Target, a tetratricopeptide (TPR_2) repeat protein from Syntrophothermus: MAGKKKLGMGLDLLLSSVQSSVNQPGGIVDWNRIQSVFDQARREDEAGNVFEAYYLYRLASDLVREKGPAITPEAKSLASQSLNNAAVILYEHGYTAQARRLLEKAVQVCPDNLTARDNLNSLLQGG

Starting design, a 65-residue minibinder: GPVYLVIKANKDGKPDGNYTVFPQPVEELSKEEVKIYIDLAKAPKRKDLEENLRHLEEHLKKLEQ

The site is a mostly helical surface where the target exposes Phe51, Tyr54, Tyr55 and Tyr95, with Gln98 and Arg101 at one edge. The binder meets it with its first helix, two strands and a loop. All structures here are computer models, and the binding effects are predicted from them rather than measured.

The first trial puts tyrosine in place of the binder's Glu32, which lies in the first helix, touching target Gln98 and forming a salt bridge with Arg101. Predicted affinity is far lower than that of the starting design, which remains the working design. The variant has no reliable pose, plausibly because a neutral ring cannot replace the charge pair.

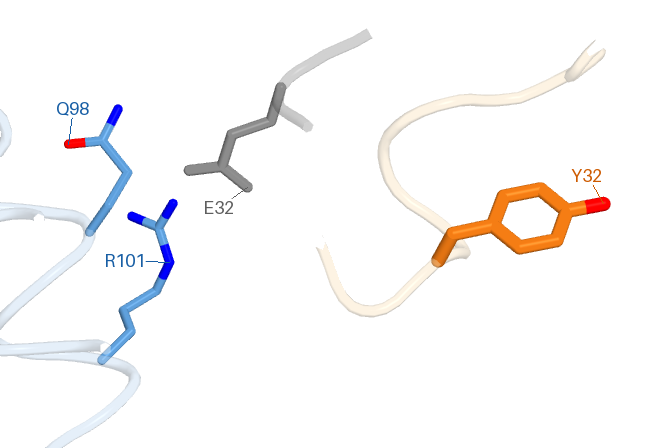
Tyrosine in place of Glu32, overlaid on the earlier pose by Gln98 and Arg101, with the old side chain gray, the new one orange and target residues blue. Each close-up shows one of several predicted models, with close polar atoms joined by dashes; the description keeps to bonds found in a majority of the models.

The second trial combines serine in place of Glu32 with glycine in place of Asp39, a helix residue that rests against target Tyr95 and hydrogen-bonds to it. Carrying both, the binder is predicted to be much weaker than the working design. Its placement is uncertain. Two polar contacts are at stake and glycine can loosen a helix, so the blame cannot be divided.

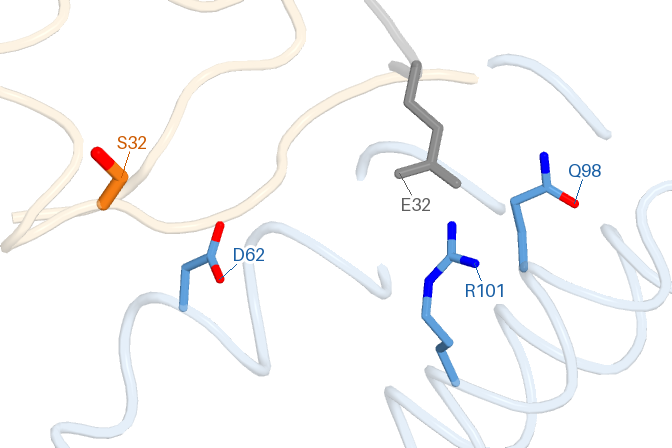
Serine in place of Glu32, overlaid on the earlier pose near target Asp62, Gln98 and Arg101.

The third trial tests aspartate in place of Glu32, the partner of target Arg101. The predicted verdict on binding is much worsened, with no dependable pose. Aspartate keeps the charge but is one carbon shorter, which suggests that reach matters too.

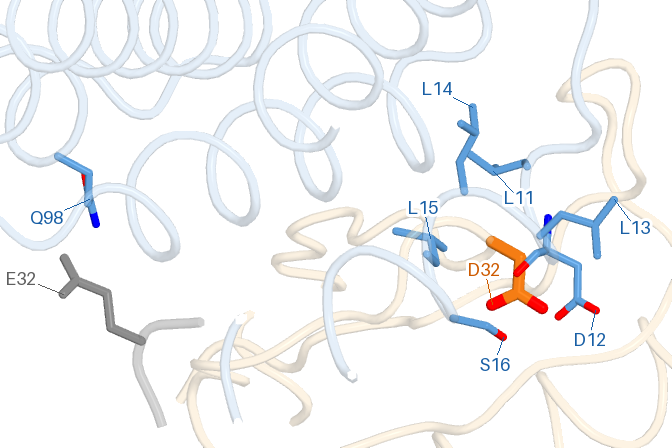
Aspartate in place of Glu32, overlaid on the earlier pose, with target Leu11 through Ser16 and Gln98.

The fourth trial has arginine in place of Lys35, whose backbone hydrogen-bonds to target Tyr95 from the first helix. In the model it roughly matches the working design, and it is not kept. The pose shifts but the bond survives, as suits a contact made by the main chain.

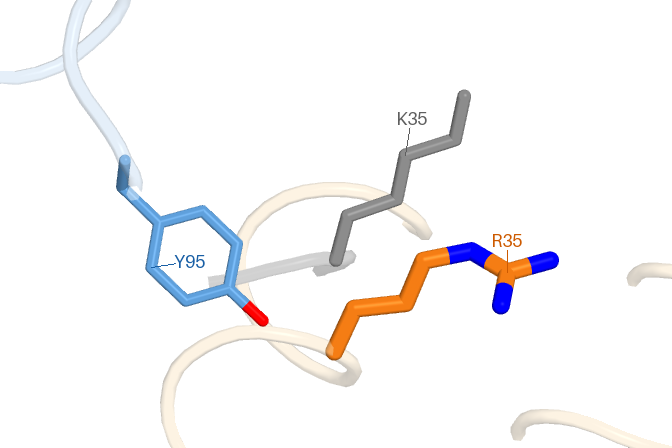
Arginine in place of Lys35, beside target Tyr95.

The fifth trial pairs methionine in place of Asn18, a loop residue with no steady target contact, with alanine in place of Ile36, a helix residue nestled among target Tyr54, Leu90 and Tyr95. Computed affinity is lower than the working design's, and the pose is unresolved. Alanine may underfill that hydrophobic patch, though methionine could also contribute.

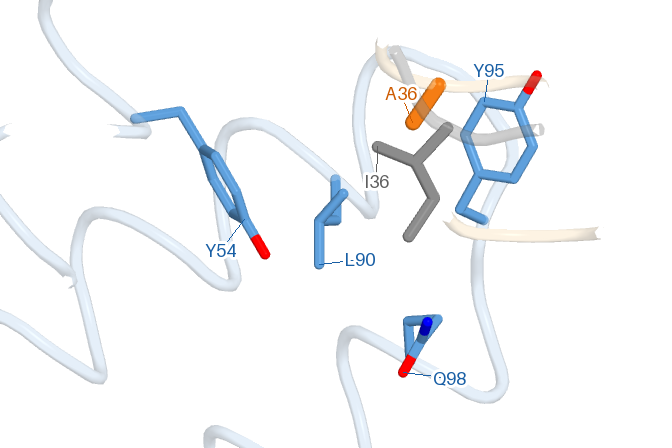
Alanine in place of Ile36, with target Tyr54, Leu90, Tyr95 and Gln98.

The sixth trial brings arginine in place of Ala41 and tyrosine in place of the binder's Leu56. From the first helix Ala41 sits against target Phe51, which Leu56 only grazes from the second. This binder is probably weaker than the working design, and its pose is unclear. Either larger side chain might crowd the ring.

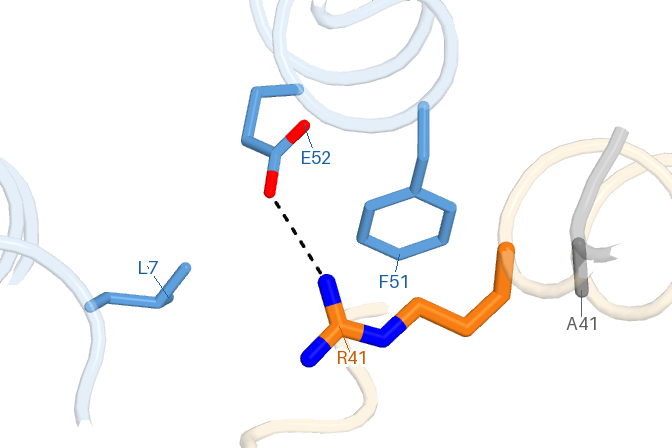
Arginine in place of Ala41, with target Leu7, Phe51 and Glu52.

The seventh trial alters the strands, with arginine in place of Lys8 and tyrosine in place of Phe22. Lys8 brushes target Glu52, while Phe22 lies against target Phe51 and Tyr55. Predicted binding is greatly improved, and this becomes the working design. In a shifted pose, Tyr22 contacts target Val37, Gln40, Tyr55, Leu56 and Leu59 and hydrogen-bonds to Gln40, while Arg8 only skims Glu44 and Glu52. The binder's Ala9 reaches Gln40, its Asn10 and Lys11 make backbone hydrogen bonds to target Arg43, and its Pro23 leaves Tyr55. A hydroxyl-bearing ring seems suited to this mixed polar and greasy surface, but neither substitution is tested alone.

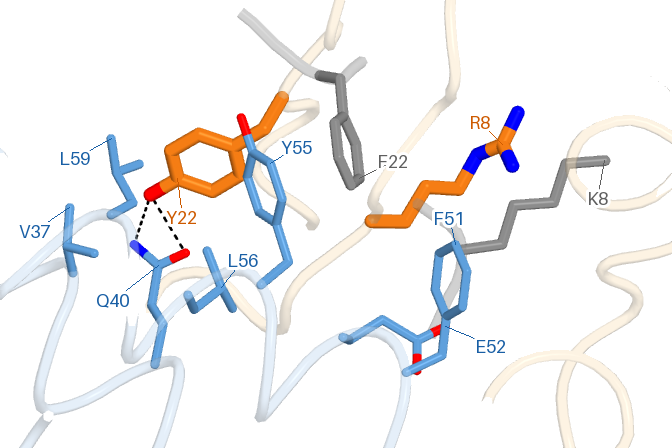
Tyrosine in place of Phe22 and arginine in place of Lys8, with target Val37, Gln40, Phe51, Glu52, Tyr55, Leu56 and Leu59.

The eighth trial sets arginine in place of Leu40, a helix residue surrounded by target Val50, Phe51, Tyr54, Ile89 and His93. The variant is predicted to underperform the working design badly. No settled pose emerges, likely because this largely hydrophobic pocket offers little to a buried charge.

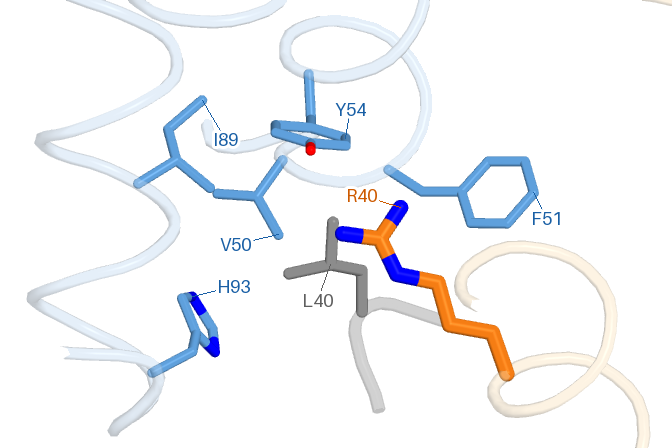
Arginine in place of Leu40, overlaid on the earlier pose among target Val50, Phe51, Tyr54, Ile89 and His93.

The ninth trial uses leucine in place of Tyr22, which bonds to target Gln40 and covers the nearby hydrophobic residues. Modelled affinity falls far below the working design's. The pose moves, and Leu22 touches only target Tyr55. The binder's Ile7 trades Tyr55 for Phe51 and Pro23 returns to Tyr55, while Ala9 and Asn10 lose their contacts with target Gln40 and Arg43. The tyrosine's ring, hydroxyl or both apparently help seat the strands.

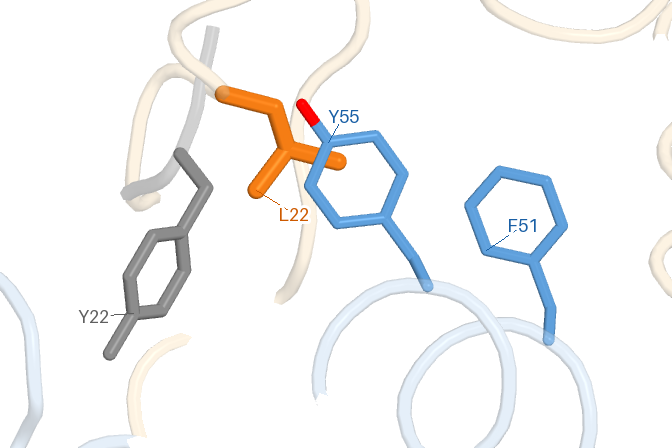
Leucine in place of Tyr22, with the old binder overlaid on the new pose by target Phe51 and Tyr55.

The tenth trial puts glutamate in place of both Ala41 and the binder's Leu56, one against target Phe51 and the other at its fringe. The result is probably a much weaker binder than the working design, with no trustworthy pose. Carboxylates are poor partners for an aromatic face, though either substitution could be responsible.

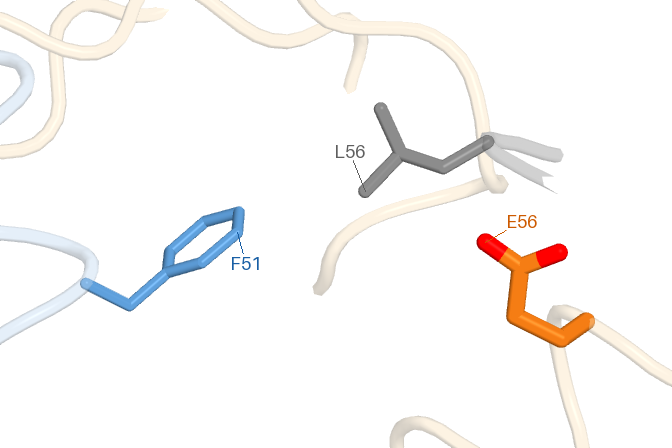
Glutamate in place of binder Leu56, overlaid on the earlier pose near target Phe51.

The eleventh trial joins histidine in place of Tyr37 with alanine in place of Asn52. Tyr37, in the first helix, meets target Phe51, Tyr54 and Tyr55, and Asn52, in the second, meets Phe51. Computed binding is sharply worsened, and the model cannot place the binder with confidence. Both side chains shrink, perhaps leaving the aromatic cluster poorly covered.

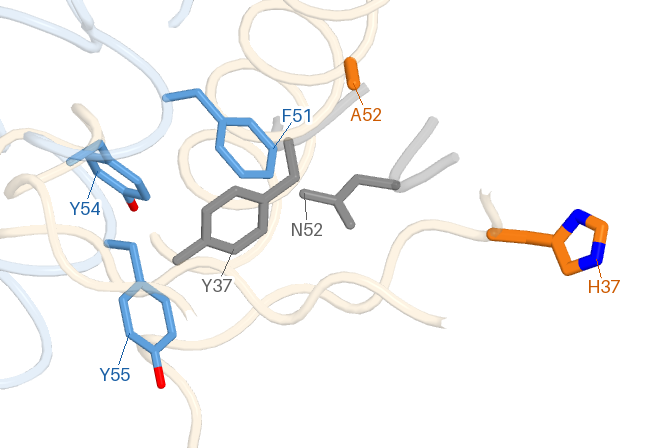
Histidine in place of Tyr37 and alanine in place of Asn52, overlaid on the earlier pose by target Phe51, Tyr54 and Tyr55.

The twelfth trial introduces tryptophan in place of Glu32, which now hydrogen-bonds to target Gln98 as well as pairing with Arg101. It is expected to fall far short of the working design. The pose is indeterminate, and aromatic bulk again seems no substitute for a well-placed acid.

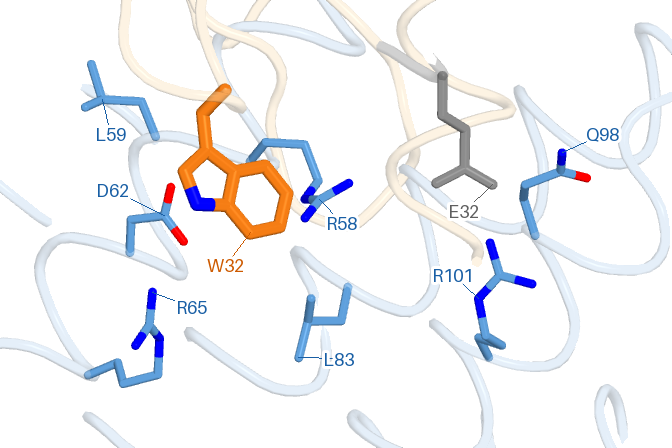
Tryptophan in place of Glu32, overlaid on the earlier pose, with target Arg58, Asp62, Arg65, Gln98 and Arg101.

The thirteenth trial has tryptophan in place of Tyr22, the partner of target Gln40, and asparagine in place of Ile36, which contacts target Tyr54, Leu90 and Tyr95. Predicted affinity is far lower, and no reliable pose is found. Tryptophan may be too bulky or asparagine too polar, and the trial cannot separate the two.

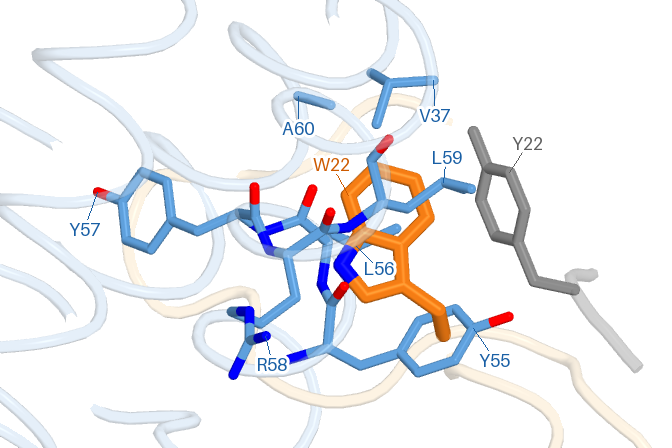
Tryptophan in place of Tyr22, overlaid on the earlier pose, with target Val37 and Tyr55 through Ala60.

The fourteenth trial tries methionine in place of Tyr37, which spans target Phe51, Tyr54 and Tyr55. The binder is predicted to be much weaker than the working design. In a displaced pose, Met37 keeps Phe51 and Tyr55 but misses Tyr54. The binder's Ile36 gains target Gln98, but its backbone bonds to Arg43 (from Asn10) and Tyr95 disappear, along with Asn52's contact with Phe51. A broad, rigid ring probably braces the interface better than a flexible chain.

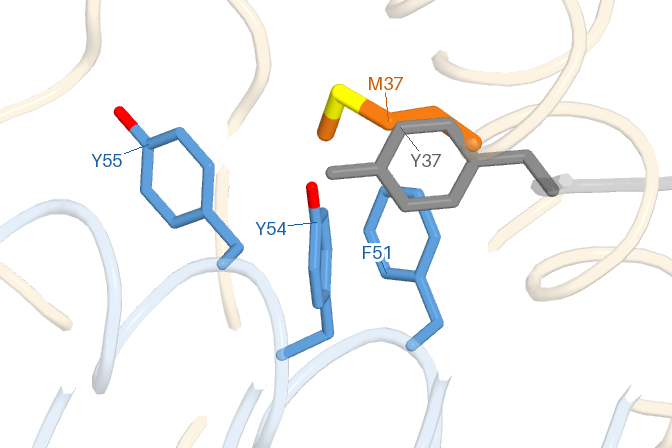
Methionine in place of Tyr37, with target Phe51, Tyr54 and Tyr55.

The fifteenth trial combines leucine in place of Glu32 with arginine in place of Asp39, the acids facing target Gln98 and Arg101, and Tyr95, respectively. The modelled verdict is much worsened binding, with an uncertain pose. Loss of the salt bridge could suffice, though the arginine's share is unknown.

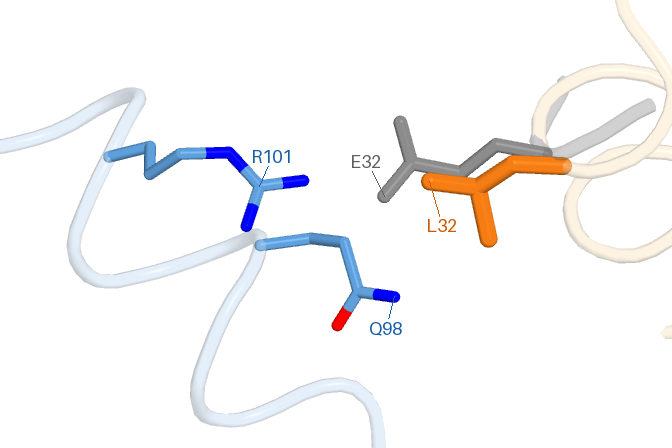
Leucine in place of Glu32, overlaid on the earlier pose by target Gln98 and Arg101.

The sixteenth trial puts valine in place of Ala41, against target Phe51. It is predicted to outperform the working design and replaces it. Val41 keeps that contact and the binder's Ile7 joins it, while Tyr22 loses target Tyr55, Leu40 loses Val50 and Asn52 loses Phe51. These exchanges do not clearly explain the gain, but a slightly larger nonpolar group may fit the ring more snugly.

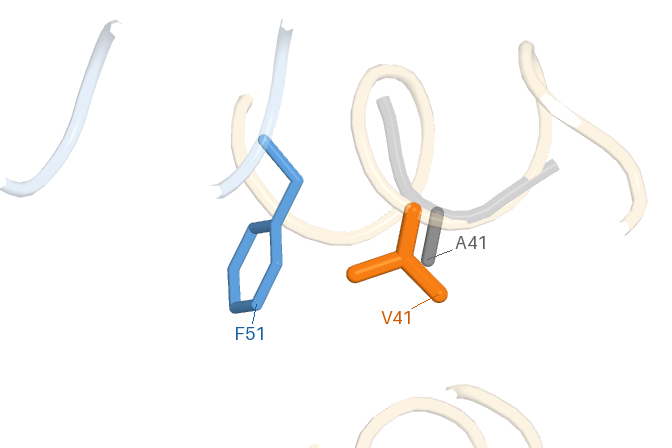
Valine in place of Ala41, with the old binder overlaid on the new pose by target Phe51.

The seventeenth trial has serine in place of Pro44, a loop residue with no steady target contact. Computed affinity is higher, and the substitution joins the working design. Ser44 touches target Asn49 and hydrogen-bonds to Glu52 and the backbone of Val50. The binder's Lys45 meets target Gly48 with a backbone-to-backbone bond, and Leu40 regains Val50. Its Arg46 loses a bond to Asn49, but its Asp48 no longer sits near the like charge of Glu52. Serine's hydroxyl and freer backbone likely let the loop settle onto the target.

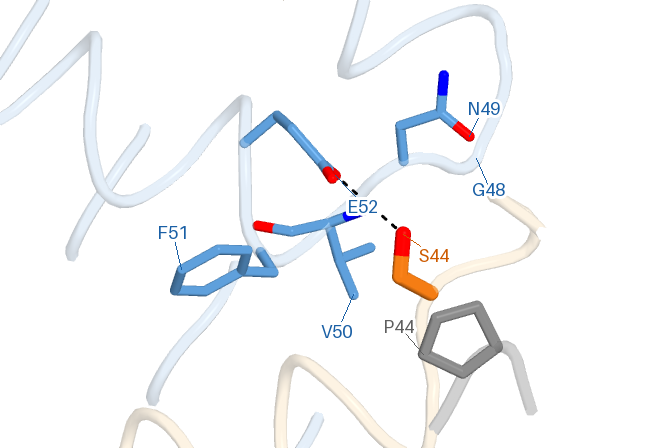
Serine in place of Pro44, with target Gly48, Asn49, Val50, Phe51 and Glu52.

The eighteenth trial tests threonine in place of Asp39, which touches and hydrogen-bonds to target Tyr95. The binder is probably no different in strength from the working design, which stands. Thr39 makes both contacts, suggesting that the charge is dispensable here.

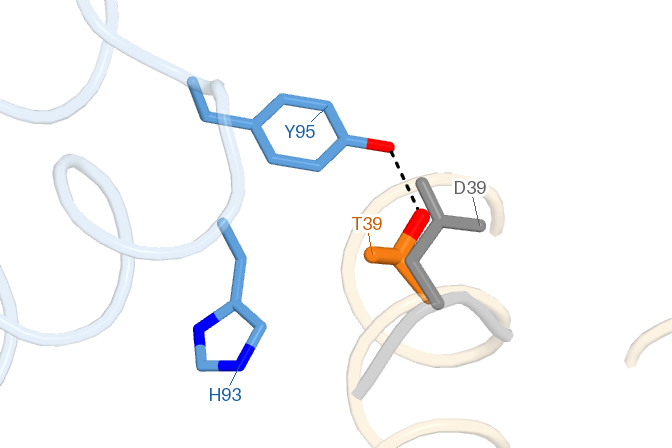
Threonine in place of Asp39, with target His93 and Tyr95.

The nineteenth trial puts leucine in place of Ile36, among target Tyr54, Leu90 and Tyr95. Predicted binding is steady, and isoleucine stays. Leu36 reaches the same three residues, although the binder's Leu40 loses target Val50 and Ile89. The patch seems to accept either shape of this hydrophobic bulk.

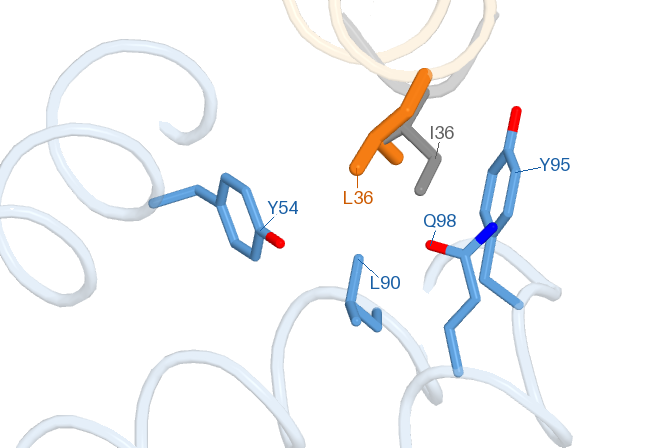
Leucine in place of Ile36, with target Tyr54, Leu90, Tyr95 and Gln98.

The best design comes from the seventeenth trial and carries Arg8, Tyr22, Val41 and Ser44. It has a confidently modelled interface and is predicted to bind far better than the start.

Final design: GPVYLVIRANKDGKPDGNYTVYPQPVEELSKEEVKIYIDLVKASKRKDLEENLRHLEEHLKKLEQ

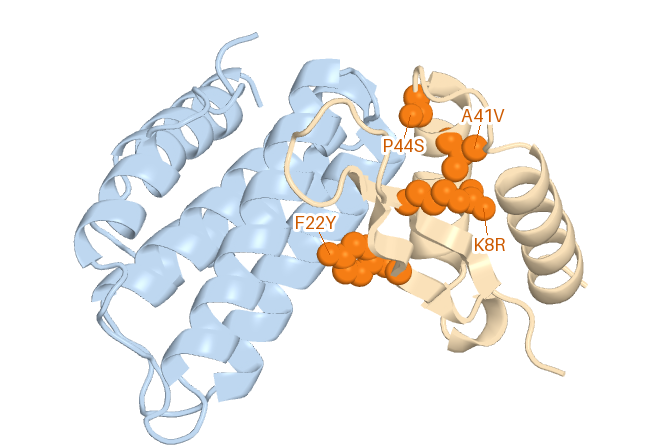
The final complex, with the target pale blue, the binder pale orange and side chains that differ from the start as orange spheres.

The predictions favor a binder that covers the target's hydrophobic center and secures its edges with polar bonds. Along the binder's first helix, that means isoleucine or leucine at 36, tyrosine at 37 across target Phe51, Tyr54 and Tyr55, leucine in the pocket at 40, and valine at 41. At the edges they favor glutamate at 32 to reach target Arg101, tyrosine at 22 to bond with target Gln40 (selected alongside Arg8), and serine at 44 to engage target Val50 and Glu52. Binder position 35 accepts lysine or arginine, and 39 accepts aspartate or threonine.

They disfavor shortening the acid at 32 or exchanging it for a ring, burying a charge at 40, and replacing the tyrosines at 22 and 37 with nonaromatic chains. Small or polar residues at 36 and charged ones at 41 also look unpromising, though that evidence comes only from paired substitutions.